User: The target is a transposase zinc-ribbon domain-containing protein from Sorangium cellulosum: MVRRAEAPMKRRFREEYDDSPRPIAPGSVSILLVACPRCCERAELARRHEPPQEVLSCSRCGHVEQNPSGYRYWLRVACCGHTLYAVDSHHLAFLELYIACPLRERLRMHWADRDYLATLPRWMCLARNRKRVLRGLRALRNKIVDS
The starting minibinder is: QEEEVTVSPEAFSQYLDEFFKEYGNEISKKSFFDMIASLIVITPDDDDDDDDTITIRRRPSAEIEKYSPEKVKELEKQAKLFLKFLKERAKANQ

Modelled complex:
């Protein structure tokens, strides 16, 4: 088997907190910001959970891919020796609010989505990392503005 | 730029929870996060290394062009309300 198509781009990546967002109703679609594998510009991944289906589409170059075997989130930055990412602007806003708050005592804040809380890695939630994580999140926000 | 407030992380979490308790039936979570994403900056206060505070302020609009003029007006109103709420709570706890 030739490794041409599989070696660099075949991996389905999983970031440390990849299980958000979740659809609310059957048949609903989540839109994620991903890097277009053809032109590297911002693209959209439409994810349906019932039935499972993903469609990547890039409005910039016209690339369309059904059920891609691999993709990267477009909102990514190195942070604290790890990868900080967000799947869309809404997720980024959640992270900005959440990381601005202390984690240690009140994980069940009224507005917080418990599914997001269950997947956040410890390094992101440490008080000593708060400023650095907030700066990383700002860099991701600036990436949205600049695009 | 003048629309900003600096708070500890603990105070911010309390005020944020209180804001949703008071306005959560009037402002959907989606609309609130749209407002945060487009009109609010949350940054650490880098001017004081001894202090674990954050600054919440209004920013020049980002991604606001994607919304209708009516939606923009709604989000700007929400941002003013949110920042006013935070300032009032911070004053009350002096």
């Amino acid at each position: 088997m030739v490794r041409r198509a599989e070696a660099p781009m075949k991996r389905r990546f999983r970031e440390e907190y990849d299980d958000s967002p979740r659809p609310i109703a059957p048949g609903s679609v989540s839109i994620l910001l991903v890097a277009c594998p053809r032109c590297c510009e911002r693209a959209e991944l439409a994810r349906r959970h019932e039935p499972p289906q993903e469609v990547l589409s890039c409005s910039r170059c016209g690339h369309v891919e059904q059920n891609p075997s691999g993709y990267r989130y477009w909102l990514r930055v190195a942070c604290c020796g790890h990868t900080l990412y967000a799947v869309d602007s809404h997720h980024l806003a959640f992270l900005e609010l959440y990381i601005a708050c202390p984690l240690r005592e009140r994980l069940r804040m009224h507005w917080a989505d418990r599914d997001y809380l269950a997947t956040l890695p410890r390094w992101m939630c440490l008080a000593r990392n708060r400023k650095r994580v907030l700066r990383g999140l700002r860099a991701l926000r600036n990436k949205i503005v600049d695009s | 730029q003048e629309e900003e407030v600096t708070v500890s992380p603990e105070a911010f979490s309390q005020y944020l929870d209180e804001f949703f308790k008071e306005y959560g039936n009037e402002i959907s979570k989606k609309s609130f996060f749209d407002m945060i994403a487009s009109l609010i900056v949350i940054t650490p206060d880098d001017d004081d290394d001894d202090d674990d505070t954050i600054t919440i302020r209004r920013r020049p609009s980002a991604e606001i062009e994607k919304y209708s003029p009516e939606k923009v007006k709604e989000l700007e109103k929400q941002a003013k309300l949110f920042l006013k709420f935070l300032k009032e709570r911070a004053k009350a706890n002096q």
What is the site like?

Reply: It is mostly helical, with a hydrophobic patch around target A93, L97, A100 and W111 and a basic stretch from R130 to R141. All structures and outcomes here are computed, not measured.

User: Binder T43, in strand 2, rests against target R138, and loop residue D46 forms a salt bridge with target R135. True or false: T43E with D46E strengthens binding.

Reply: True, predicted binding improves, and this mutant becomes the parent sequence. E43 adds a salt bridge to R138, while E46 pairs with both arginines. Glutamate's charge and reach probably suit this basic stretch, though neither edit is tested alone.

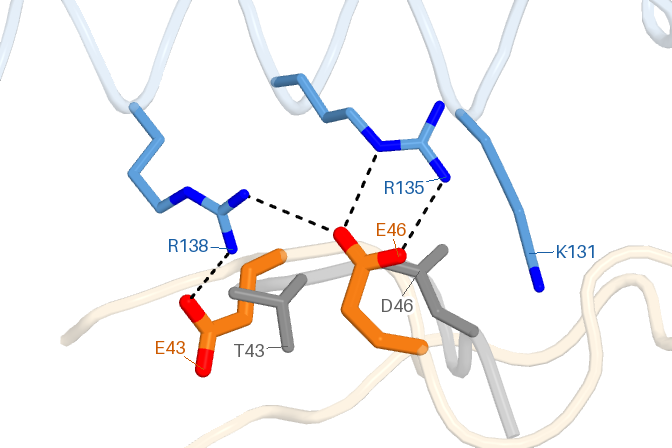
T43E and D46E near target R135 and R138, with old side chains gray, new ones orange and target residues blue. Each close-up shows one of several predicted models, with close polar atoms joined by dashes; the text follows the consensus of the predictions, so the two can differ.

User: Binder D17, in helix 1, pairs with target R106; A90, in helix 3, has no lasting contact. Is the D17F, A90K mutant a stronger binder than the parent sequence?

Reply: No, it is predicted to be equivalent, so the parent sequence stays. F17 only grazes target R108, and K90 finds no partner. The lost salt bridge seems dispensable.

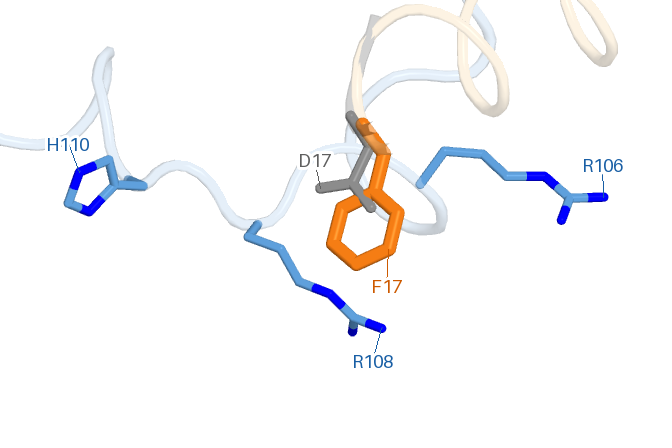
D17F beside target R106, R108 and H110.

User: Binder A37, in helix 2, touches target S89 and makes a backbone hydrogen bond to R141. P44, in strand 2, sits against target K131, L134 and R135. Would A37D with P44Q raise or lower binding?

Reply: Lower it sharply, the predictions say. No reliable bound arrangement emerges, so contacts cannot explain why. Either edit might disturb a close fit.

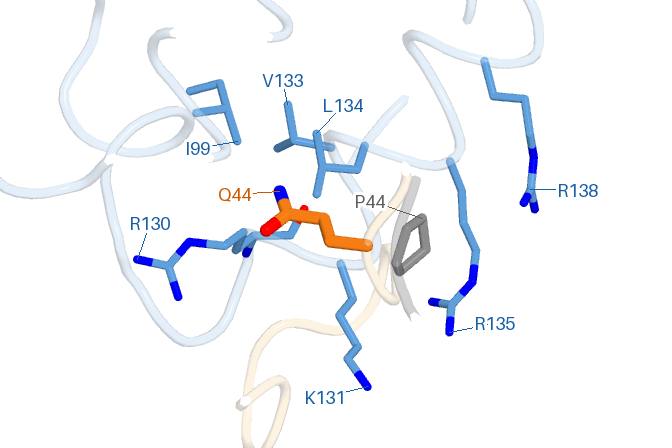
P44Q overlaid on the parent sequence's pose, near target K131, L134 and R135.

User: In binder helix 1, E10 touches target P102, and F12 lies against L97, A100 and C101. How does E10I with F12E stack up?

Reply: Far behind in predicted binding. I10 has no stable contact, and E12 only brushes the ring's former partners. Placing a charge on hydrophobic surface is the likelier cause.

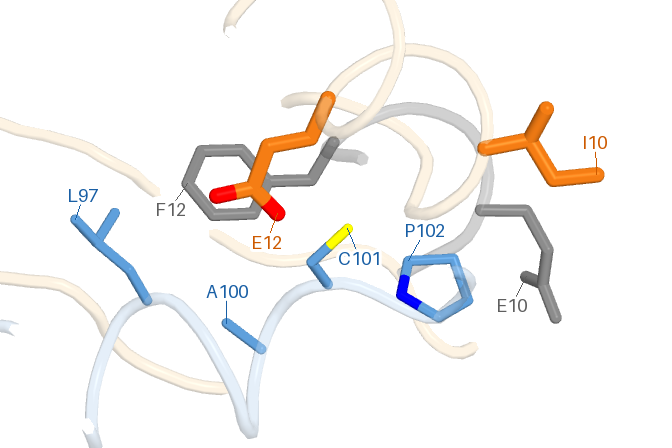
E10I and F12E near target L97, A100, C101 and P102.

User: Binder F33, in helix 2, meets target F94, L97 and W111; E74, in helix 3, has no regular partner. In which direction do F33M and E74K push binding?

Reply: Upward in the predictions, making this mutant the parent sequence. M33 keeps those contacts and adds target A93, while K74 stays off the interface. Flexible methionine may fit the patch better, though K74 could contribute indirectly.

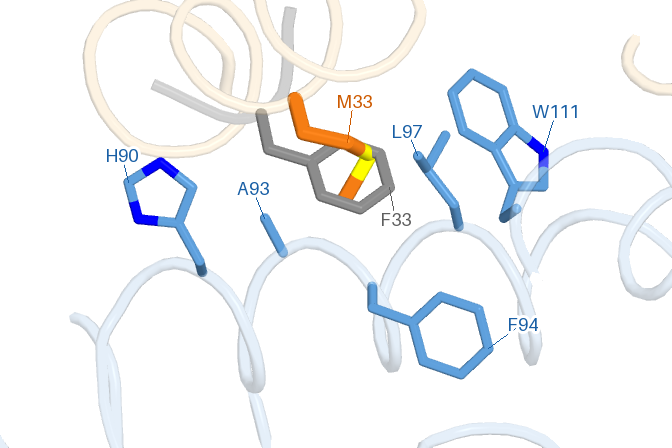
F33M among target A93, F94, L97 and W111.

User: Binder Q14, in helix 1, makes no lasting contact. K29, in helix 2, touches target H110 and W111 and hydrogen-bonds to H110's backbone. Would Q14I with K29D bind any differently?

Reply: No, essentially no differently, as modelled, so neither edit is kept. I14 remains unengaged, D29 touches target M109 instead, and binder F20 loses target W111. The lysine's contacts appear replaceable.

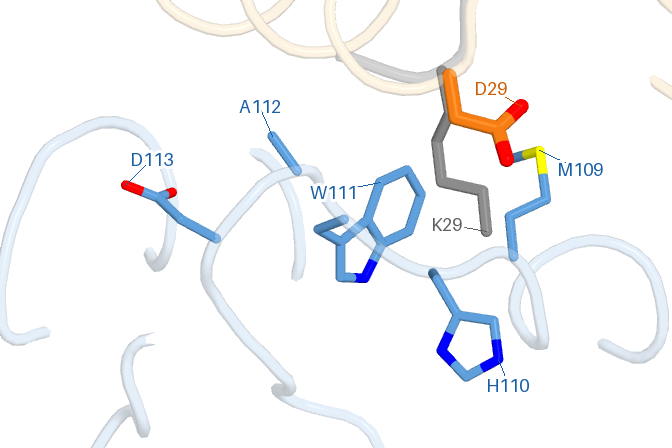
K29D near target M109, H110 and W111.

User: In binder helix 1, P9 touches target P102 and R130, and D17 still pairs with R106. True or false: P9A with D17F strengthens binding.

Reply: False; predicted binding is essentially unchanged, and the parent sequence stands. A9 keeps both contacts, suggesting a small side chain suffices. F17 just skims R106, again losing the salt bridge without evident cost.

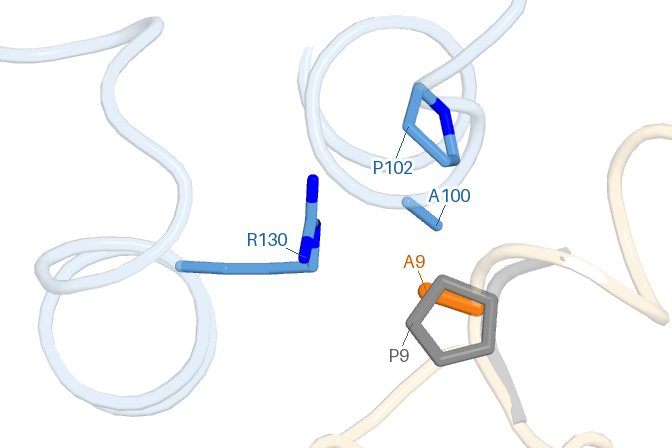
P9A beside target P102 and R130.

User: Binder loop residues E63 and K66 make glancing contacts, E63 with target R141 and I144, K66 with H90. Is the E63M, K66D mutant stronger?

Reply: No, equivalent by prediction, and it is not carried forward. M63 settles against target V145, while D66 loses touch. This loop is probably too peripheral to matter much.

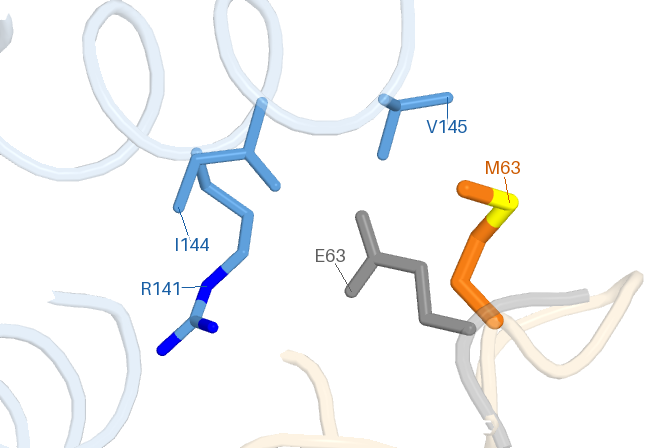
E63M near target R141, I144 and V145.

User: Binder E43 pairs with target R138, and P44 rests on K131, L134 and R135. Would E43D with P44W raise or lower binding?

Reply: Lower it greatly, in the models. D43 keeps the salt bridge, while W44 trades K131 for R138. Binder F12 loses target A100, and binder I36 loses target A93, so the bulky ring may shift the binder off the hydrophobic patch. The shorter D43 could share the blame.

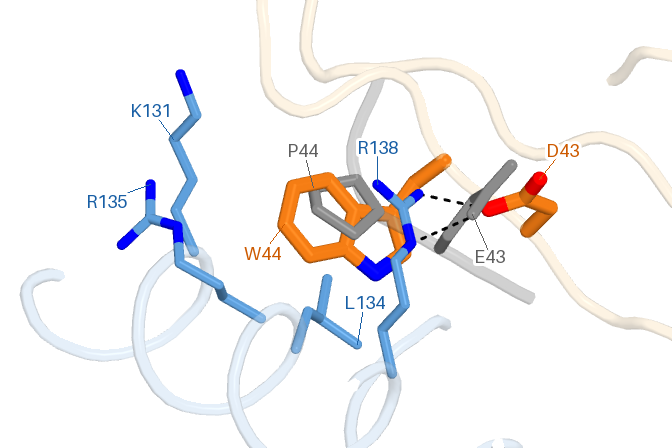
E43D and P44W near target K131, L134, R135 and R138.

User: Binder S13, in helix 1, touches target C101 and P102; I54, in strand 3, touches A100. How does S13V with I54E compare?

Reply: It is predicted to fall far behind, with no dependable pose to explain it. Valine might crowd the target loop, or glutamate might be poorly accommodated against nonpolar A100.

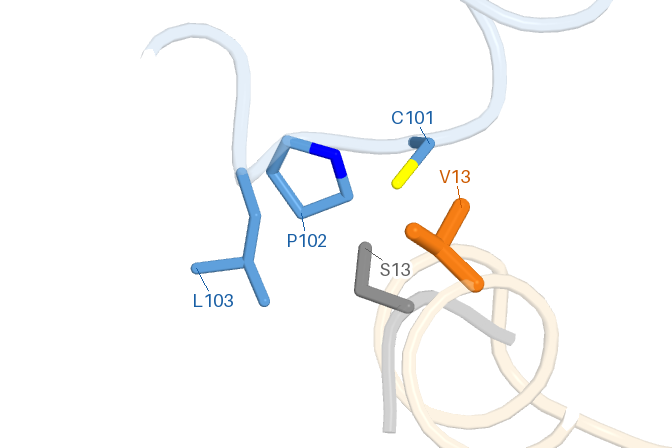
S13V overlaid on the parent sequence's pose, near target C101, P102 and L103.

User: Binder L16, in helix 1, grazes target C101, and E46 pairs with R135 and R138. Which way do L16E and E46M push binding?

Reply: Steeply downward, as computed. E16 only brushes target C101 and M109, and M46 swaps both salt bridges for a backbone hydrogen bond to R135. Lost charge pairing may hurt, as may a new charge near the hydrophobic patch.

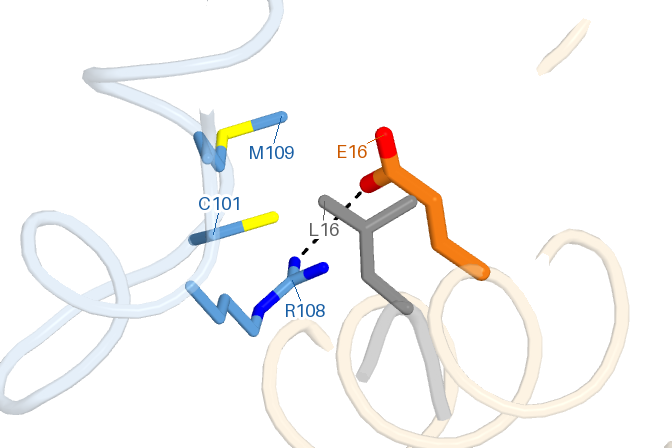
L16E near target C101, R108 and M109.

User: In the binder's loops, D45 makes a backbone hydrogen bond to target K131, and R59 lies against the like-charged R141. Would D45N with R59I change binding?

Reply: Not appreciably, by prediction, so the parent sequence stays. N45 keeps the bond, which apparently needs no charge, and I59 grazes target R138. Binder I36 and I40 gain backbone bonds to R141, but E46 loses its R138 salt bridge, perhaps cancelling any benefit.

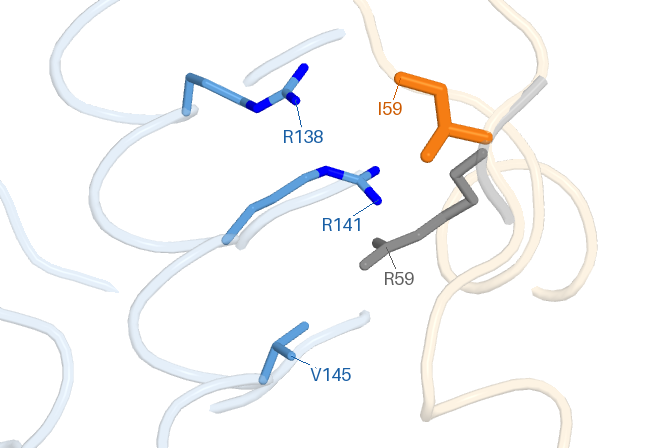
R59I near target R138, R141 and V145.

User: Binder P9 touches target P102 and R130, and I54 touches A100. True or false: P9W with I54W strengthens binding.

Reply: False; modelled binding holds about steady, and the edits are dropped. W9 spreads over target A100 to P102 and R130, while W54 reaches K131 and L134. They hydrogen-bond to the backbones of target I99 and A100, respectively. Both rings evidently fit, but losses elsewhere, including binder I42's contact with target L97, may offset them.

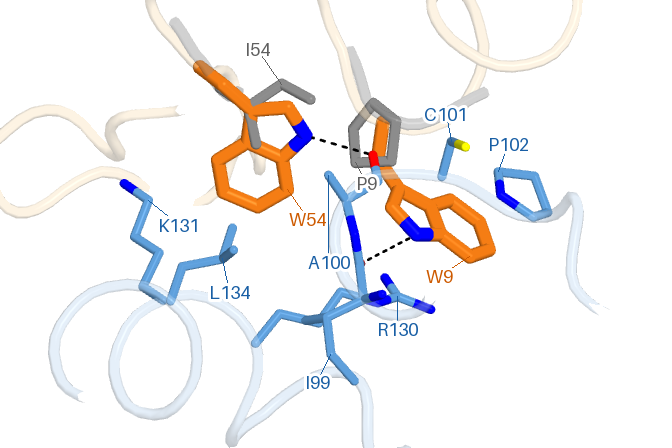
P9W and I54W near target I99, A100, P102, R130 and L134.

User: In binder strand 2, I42 sits against target E96 and L97, and P44 against K131, L134 and R135. Is the I42R, P44D mutant stronger?

Reply: No, it is predicted to be much weaker, with no trustworthy pose. Despite opposite charges nearby, losing nonpolar contact with the two target leucines plausibly costs more.

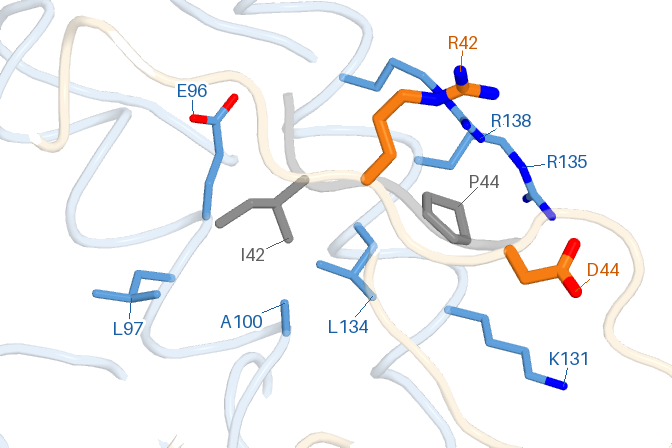
I42R and P44D near target E96, L97, L134 and R135.

User: Binder E10 touches target P102, and R59 lies beside R141. Would E10D with R59N raise or lower binding?

Reply: Neither; predicted binding stays level, and the parent sequence is unchanged. D10 just brushes P102, and N59 disengages. Again, removing the like-charge pairing brings no gain, suggesting it costs little.

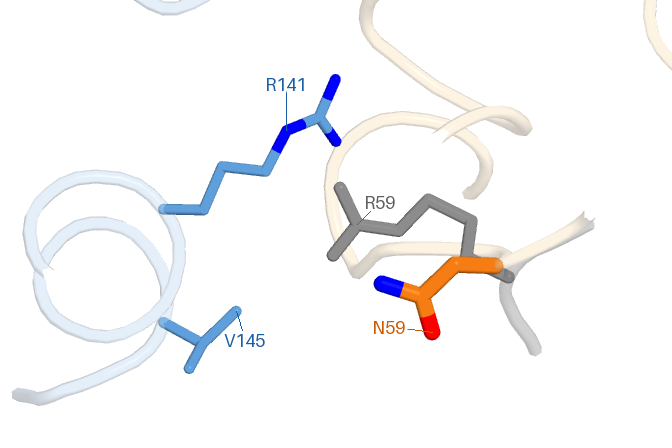
R59N near target R141 and V145.

User: Which design is best overall?

Reply: The one carrying F33M, T43E, D46E and E74K, which has a confidently modelled interface and is predicted to bind better than the start: QEEEVTVSPEAFSQYLDEFFKEYGNEISKKSFMDMIASLIVIEPDEDDDDDDTITIRRRPSAEIEKYSPEKVKKLEKQAKLFLKFLKERAKANQ

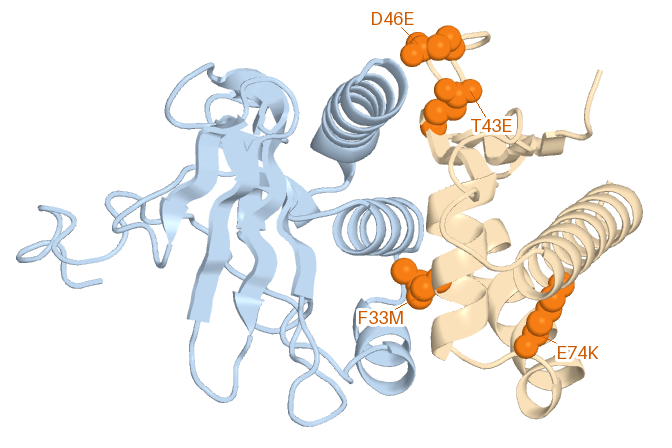
The final complex, target pale blue and binder pale orange, with side chains changed from the start as orange spheres.

User: What does this target want from a binder?

Reply: The predictions favor nonpolar side chains on its hydrophobic patch, namely binder F12, M33, I36 and I42, with an uncharged residue such as isoleucine or tryptophan at 54. Along the target's basic stretch, they favor glutamates at binder 43 and 46 for R135 and R138, and proline at 44 against L134. Binder positions 9, 17, 29, 45, 59, 63 and 66 look tolerant.

They argue against replacing P44 or putting charges at 12, 16, 42 or 54, and suggest caution at S13 and A37. Every mutant pairs two edits, so these assignments remain inferences.